# Side-chain edits in a minibinder against a HAD-superfamily hydrolase-like protein

The target is a HAD-superfamily subfamily IIA hydrolase-like protein from Enterobacterales.

Target sequence: MKRDKKCLACVDELPVFEGYLVDVWGVLYDGQSKTHIADDLLRKMKMHGRLALVSNTSRSSEELAVLLSDKGISETFIDGIFTSGSLCKERITRHFATNPQHTFILVGTAGECHWLTTMLDRQVSSIEACDFVIAANIIYEKDEEVERLVRKIIERGLIVYSTNPDKFVNIGGRIHKAAGYFCQKVREAGGTVYEYGKPNVDIFNIALAGIGVKKENACMLGDSLETDIFGGNSASLKTILVAGCGGLQYSEDELNEGLHDYILNLQG

Starting binder sequence: MKKITLEKKNGFFIVSNEDENYLQLTAEQYEVIADVVGVDPDALEVTATKTPEQFEEIVEKLKDLMGEAEFDYFKYYFG

Computed backbone of the complex, before any changes:
Amino acid sequence: MKRDKKCLACVDELPVFEGYLVDVWGVLYDGQSKTHIADDLLRKMKMHGRLALVSNTSRSSEELAVLLSDKGISETFIDGIFTSGSLCKERITRHFATNPQHTFILVGTAGECHWLTTMLDRQVSSIEACDFVIAANIIYEKDEEVERLVRKIIERGLIVYSTNPDKFVNIGGRIHKAAGYFCQKVREAGGTVYEYGKPNVDIFNIALAGIGVKKENACMLGDSLETDIFGGNSASLKTILVAGCGGLQYSEDELNEGLHDYILNLQG
Amino acid sequence: MKKITLEKKNGFFIVSNEDENYLQLTAEQYEVIADVVGVDPDALEVTATKTPEQFEEIVEKLKDLMGEAEFDYFKYYFG
């Protein structure tokens, strides 16, 4: 169904909500520095309501807070930080609480999840010896090895926990397979995967609860039609698309067909 | 010049930096880094400052010892 969209000319026209769930990359941070609208967005949203960051990063919320503080985004503006990495870490922590002797293998790299270094006493190198699997960040295993690992996961009924739902990542101009790619292969073969992050509704609901705001009074603001807008709609939030602050560029057709309620279009 | 930290922990060989980037390495990859930056590869934990020249030497030696994704990650974040 076609959606009536309100075009925002600038940050000052941002609609009033009691809660703002906000993407990080492509909205507040571009991978090197604050975006040119970050300070104005933070100020405006904080004038009106409570603010939660919602990110698909494999970093824990604590690790993301440190990164953002180093880039001039103070935690004092932010009422809560919710990441795929922290949700994964919490689920793995619960797994160990009920299975204290269990071990895992790591598929991919720990990369941006330094928090995994606190669990190395449970990491083993052989899928034949592990009790569950963690899929993290960049997957450098060749397709033949991925197929072998998936077969073993199915054969042994192993659970896979993913730190990040993204299927691909760009590093220095080259695209690499990420944890979501591996997890897709596991699911296609009938395996059990726990993934956290946008567009899954859970991270939005957790963020709303964390800042104490009802979904009827909140929005999701982000730069991705596939995660932020789709996920926000699935969680019954109003949605605000920010275009032109990050690496994503949208055609006129994509903007017209998008299911966002509002758009701040900064594309030249 | 940026710092790197080399650590042996629970049978794993680890490289990290002050920006919270982290990789698990093979023993061979770990030894390449330790040798180039001039630290004891048998130490349980050591932090070194590397020159751009040392970094380029590490990159050249690791190119044939790492998979493409792992190598790209190291080159991009540890430079």

All structures and outcomes here come from computed predictions of the interface, and no affinity has been measured.

Step 1. The edits E70D and Y73D both fall in helix 3 of the binder. E70 rests against target Y140, while Y73 packs against target G111, I138 and I171 and hydrogen-bonds to the G111 backbone. Predicted affinity falls sharply from that of the starting sequence, which remains the working design. The variant has no reliable binding pose. A short, charged aspartate probably cannot replace a ring on this largely nonpolar patch, although E70D may also contribute.

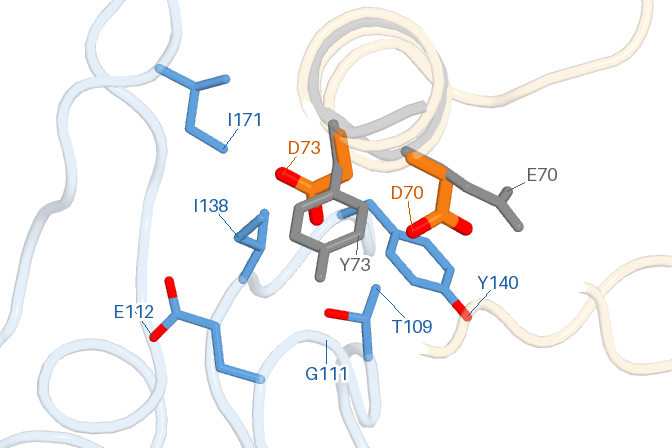
Y73D and E70D, overlaid on the earlier pose near target G111, I138, Y140 and I171, with old side chains gray, new ones orange and target residues blue. In every panel, a dashed line is a polar contact in that particular model; some don't hold up in repeat predictions, and the text doesn't count them.

Step 2. Y73H is combined with F12Y and E68Y. Binder F12, in strand 2, lies against target L120 and Q123, and E68, in helix 3, forms a salt bridge with target R174. The variant ranks lower and is set aside. Y12 keeps the packing and adds a hydrogen bond to the Q123 backbone. Y68 touches R174 and H176, but replaces the salt bridge with a hydrogen bond. H73 leaves G111 and I171 for target T109 and Y140, while still touching I138. The new contacts apparently do not make up for the lost ones.

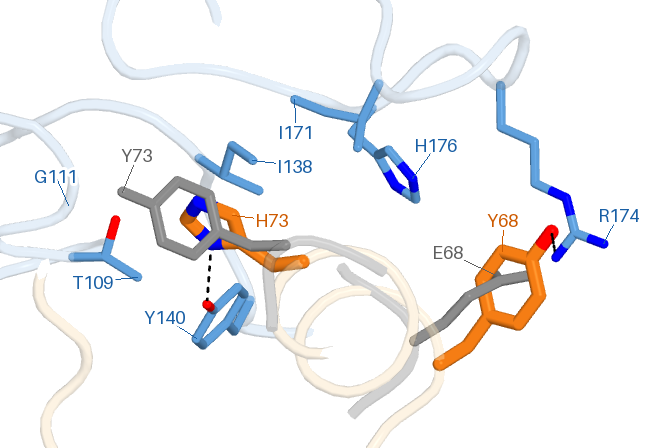
Y73H and E68Y beside target G111, I138, Y140, R174 and H176.

Step 3. This step pairs D72E with Y73L. Next to Y73 in helix 3, binder D72 makes a salt bridge with target R174 and a hydrogen bond with H176. A large fall in predicted affinity follows, and the edits are dropped. No dependable pose emerges. Glutamate keeps the charge but may place it too far out, and leucine cannot hydrogen-bond through its side chain; either could be responsible.

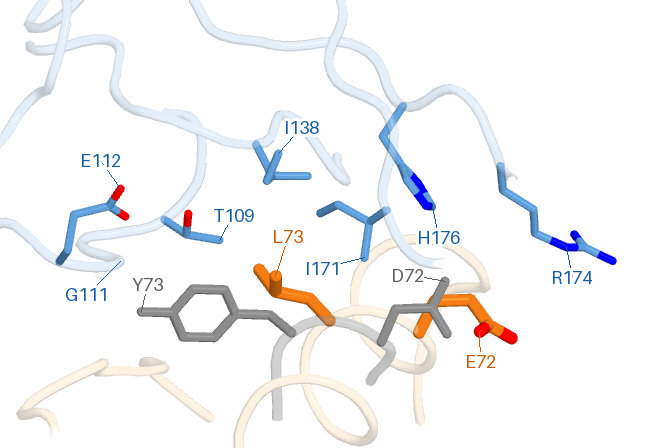
Y73L and D72E with target G111, I138, I171, R174 and H176.

Step 4. D40S and K50R alter binder loop residues that have no lasting contact with the target. The ranking is essentially unchanged, and neither is kept. The new side chains also stay clear of the target, which likely explains the result. Binder Y73 slips off target I171 at no evident cost.

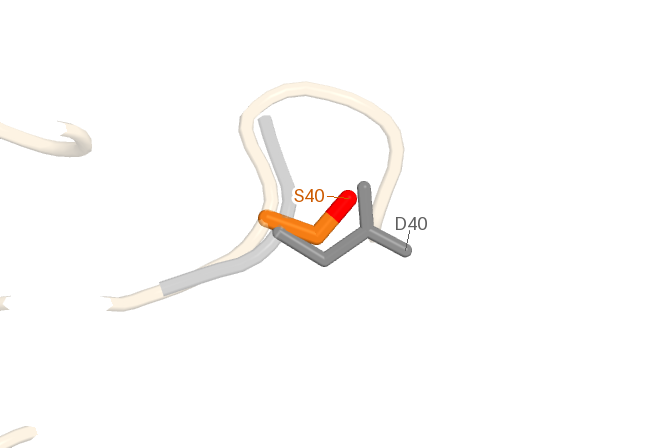
D40S, with no target residue near enough to be drawn.

Step 5. The edits are Q24Y and E70K. Binder Q24, in strand 3, hydrogen-bonds to target Q123, and E70 touches target Y140. Predicted affinity holds level, so the working design stands. Y24 keeps the hydrogen bond and packs against target L106, A110, L120 and Q123, but binder K9 loses its hydrogen bond to the target T117 backbone, so gain and loss may cancel. K70 still rests on Y140, suggesting that this contact does not need a negative charge.

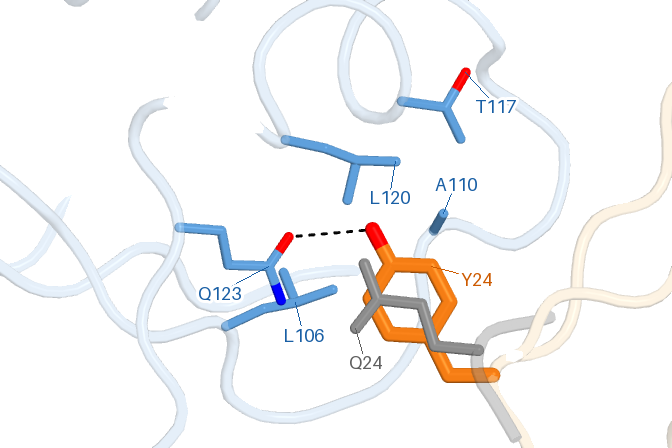
Q24Y among target L106, A110, T117, L120 and Q123.

Step 6. F12S, E20H and A69Y are made together. Binder F12 covers target L120 and Q123, E20 in strand 3 sits near the like-charged target E63, and A69 in helix 3 fits against target Y140 and H176. The design ranks lower and is not carried forward. Its pose is uncertain. Serine may leave L120 too exposed, or tyrosine may crowd the space that alanine fills, but the effects cannot be separated.

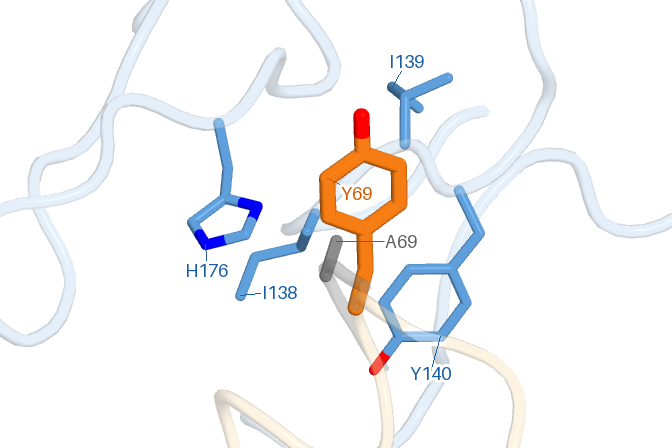
A69Y next to target I138, I139, Y140 and H176.

Step 7. F12M replaces the binder ring on target L120 and Q123, and D72Y replaces the aspartate that engages target R174 and H176. Predicted affinity drops steeply, and both edits are discarded. The model finds no convincing pose. Methionine remains hydrophobic, so the likelier cause is the bulky, uncharged tyrosine, which cannot form the salt bridge. Neither edit is tested alone.

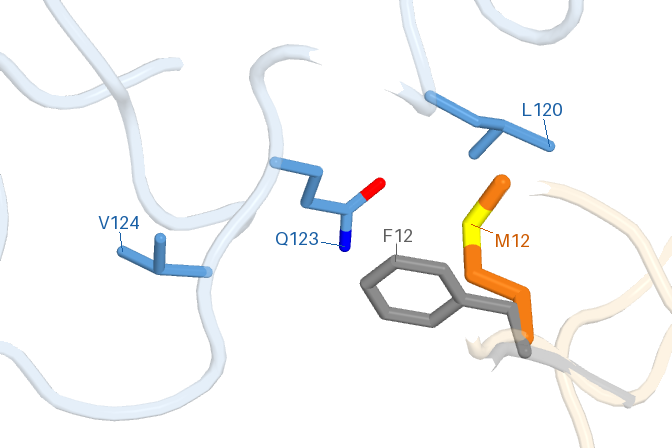
F12M, overlaid on the earlier pose near target L120, Q123 and V124.

Step 8. The binder receives F12K, N21M and Y73Q. N21, in strand 3, only grazes target G111, which Y73 hydrogen-bonds to, and F12 lies on target L120 and Q123. The variant ranks about level with the working design and does not replace it. K12 preserves the packing and hydrogen-bonds to the L120 backbone, and M21 settles against G111. Q73 touches target I138 and hydrogen-bonds to Y140. Neither ring is therefore indispensable in this combination, perhaps because lysine has a long nonpolar stem and M21 takes over the contact with G111.

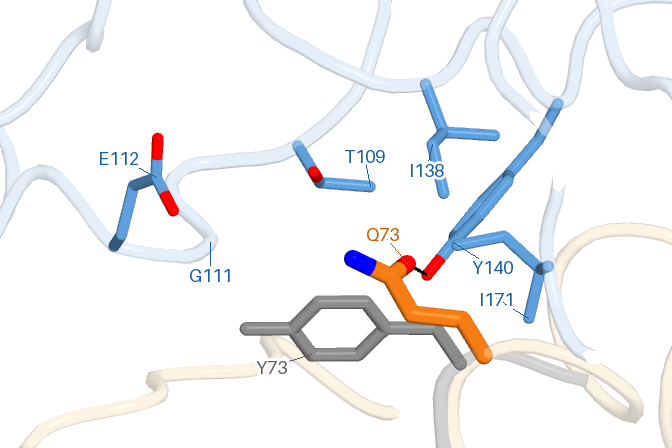
Y73Q near target T109, G111, I138, Y140 and I171.

Step 9. N10A shortens a binder loop residue lying against target L120 and D121, and E20L removes the negative charge near target E63. Predicted affinity rises substantially, and this becomes the working design. A10 retains the contacts of the asparagine, while L20 packs against target E63 and H114. Binder D19 now touches target L67 and forms a salt bridge with K71, though it also nears the like-charged D70. Relief of the repulsion with E63 plausibly lets this region close onto the target, but N10A may share the credit.

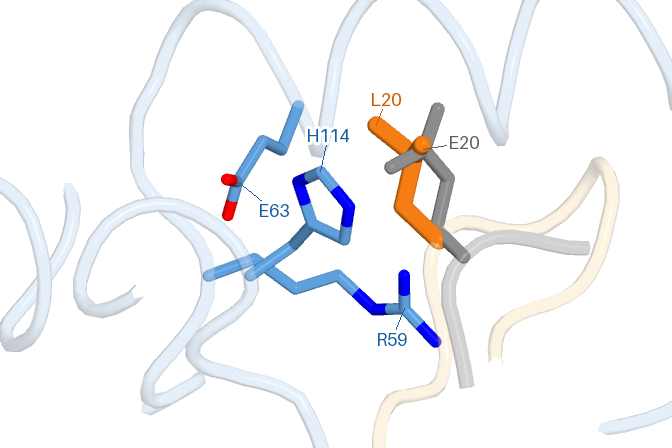
E20L beside target R59, E63 and H114.

Step 10. K9E and F12Q change neighboring binder strands. K9, in strand 1, hydrogen-bonds to the target T117 backbone and shares target L120 with F12. This variant ranks far lower, and the working design is retained. E9 merely brushes T117 and T118, and Q12 keeps L120 but loses Q123. Binder A10 also leaves L120, and D19 leaves target L67. New contacts from binder I14, L20 and Q24 evidently do not compensate. The loss of the lysine's hydrogen bond and packing, with a reversed charge, may unsettle this region.

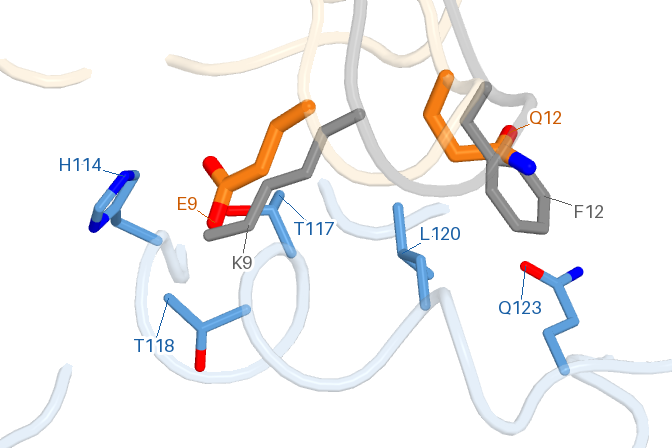
K9E and F12Q near target T117, T118, L120 and Q123.

Step 11. The edits are L23Y, E68Y and Y73R. Binder L23, in strand 3, touches target T109, and E68 pairs with target R174. Y73 now hydrogen-bonds to the backbone of target G111 and E112 and packs against I138. Predicted affinity falls a long way, and none is kept. No pose can be assigned with confidence. E68Y removes a salt bridge, as in step 2, and the other two larger side chains may fit poorly.

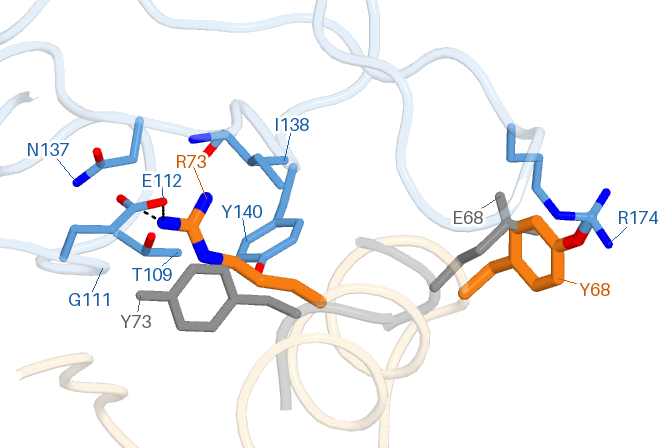
Y73R and E68Y with target G111, E112, I138, Y140 and R174.

Step 12. F12Y, at the contact with target L120 and Q123, is joined by E18D and Y76K. Binder E18, in a loop, scarcely reaches target D70, while Y76 in helix 3 lies against target I171 and G172. The result ranks much lower and is set aside. The pose is again unresolved. Because Y12 keeps its packing in step 2, suspicion falls more on exchanging the ring at 76 for a charged side chain on a nonpolar surface.

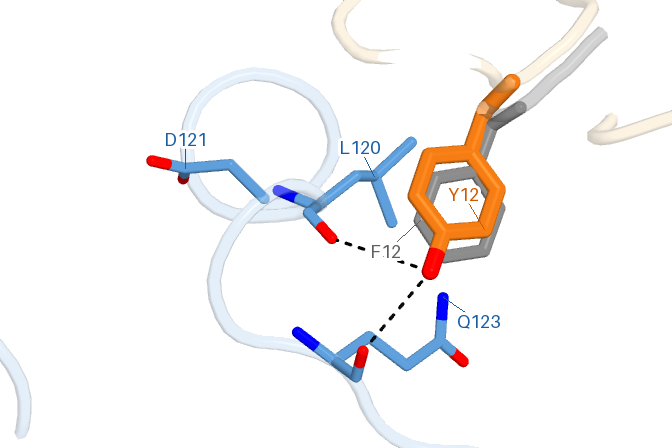
F12Y near target L120, D121 and Q123.

Step 13. Y22L is paired with G67P. Binder Y22, in strand 3, packs against target A110, H114 and T117 and makes a backbone-to-backbone hydrogen bond with G111. G67, in the loop before helix 3, has no stable contact. Predicted affinity rises, and both edits enter the working design. L22 loses T117 but keeps the rest, and P67 packs against target Y140. Binder E70 gains target T109, and Y73 regains I171. Proline may help both by meeting the Y140 ring and by stiffening the loop.

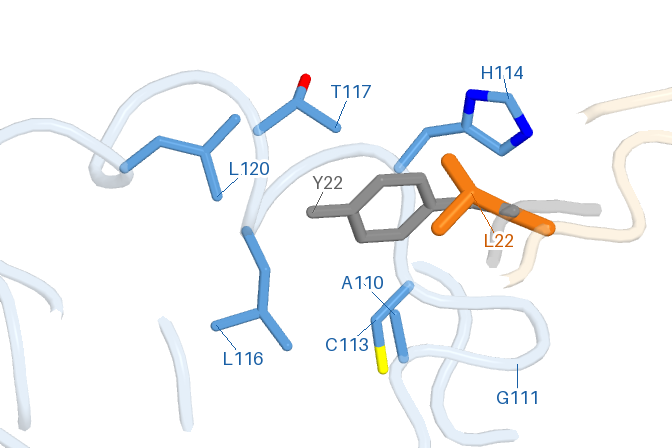
Y22L among target A110, G111, H114 and T117.

Step 14. K8I and I14L accompany L22Y, which restores the original tyrosine. Binder K8, in strand 1, makes no steady contact, I14 in strand 2 skims target T117 and L120, and L22 touches target A110 and H114. The variant ranks higher and becomes the working design. I8 stays off the target, L14 packs against L120, and Y22 recovers T117. Fuller coverage of this target helix is a likely reason. The result also suggests, without isolating it, that G67P drives the gain in step 13.

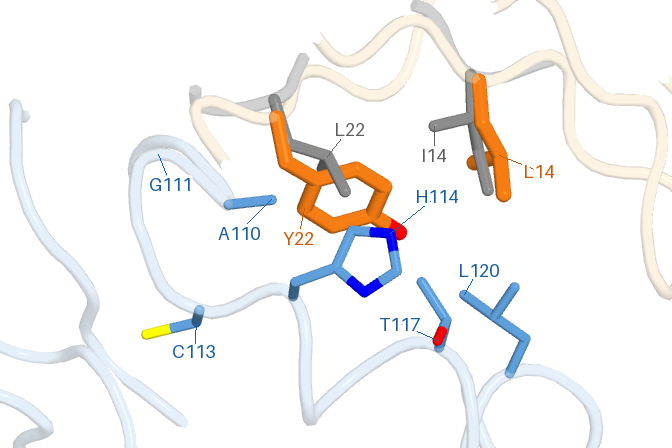
L22Y and I14L beside target A110, H114, T117 and L120.

Step 15. A10L, L20T and E70V change binder residues that touch, respectively, target L120, target E63, and target T109 and Y140. Predicted affinity barely moves, and the edits are not adopted. L10 adds target D121, T20 trades its packing for a hydrogen bond to target R59, and V70 keeps only Y140. Binder L14 loses L120. The tolerance of threonine suggests that removing the negative charge at 20 matters more than leucine itself.

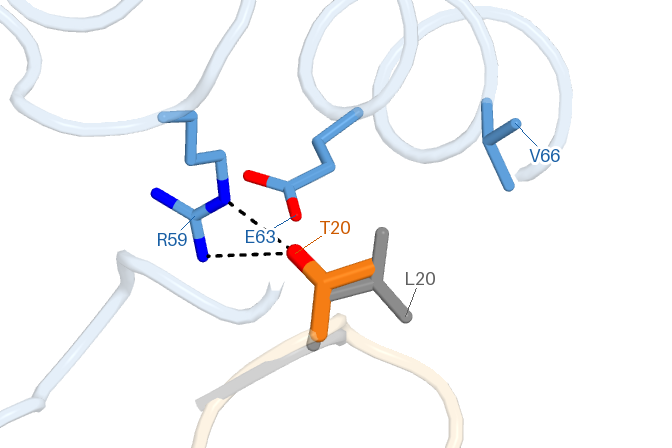
L20T near target R59, E63 and V66.

The best design overall comes from step 14. It carries K8I, N10A, I14L, E20L and G67P, ranks far higher than the start, and has a confidently predicted interface.

Final binder sequence: MKKITLEIKAGFFLVSNEDLNYLQLTAEQYEVIADVVGVDPDALEVTATKTPEQFEEIVEKLKDLMPEAEFDYFKYYFG

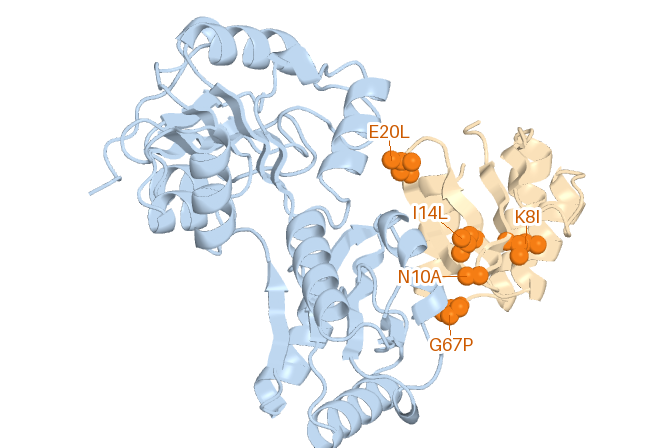
The final complex, with the target pale blue, the binder pale orange and side chains that differ from the start as orange spheres.

The predictions favor a binder that engages this target with both its strands and helix 3, though the edits come in groups and single-position preferences are inferred. On the strand side, binder K9, A10, F12 and L14 cover target L120, with a ring or a long lysine acceptable at 12. Binder Y22 packs against target A110, H114 and T117 while its backbone bonds to G111. An uncharged leucine or threonine at 20 suits the surface near target E63, and binder D19 pairs with target K71.

On the helix side, the predictions favor proline at 67 and a small alanine at 69 against target Y140, and the acidic E68 and D72 against target R174. Binder Y73 covers target G111 and I138, although glutamine is tolerated there in one combination, and Y76 covers target I171 and G172. Position 70 accepts lysine or valine. The predictions argue against a negative charge at 9 or 20, charged side chains at 73 or 76, and replacing either acid that pairs with R174.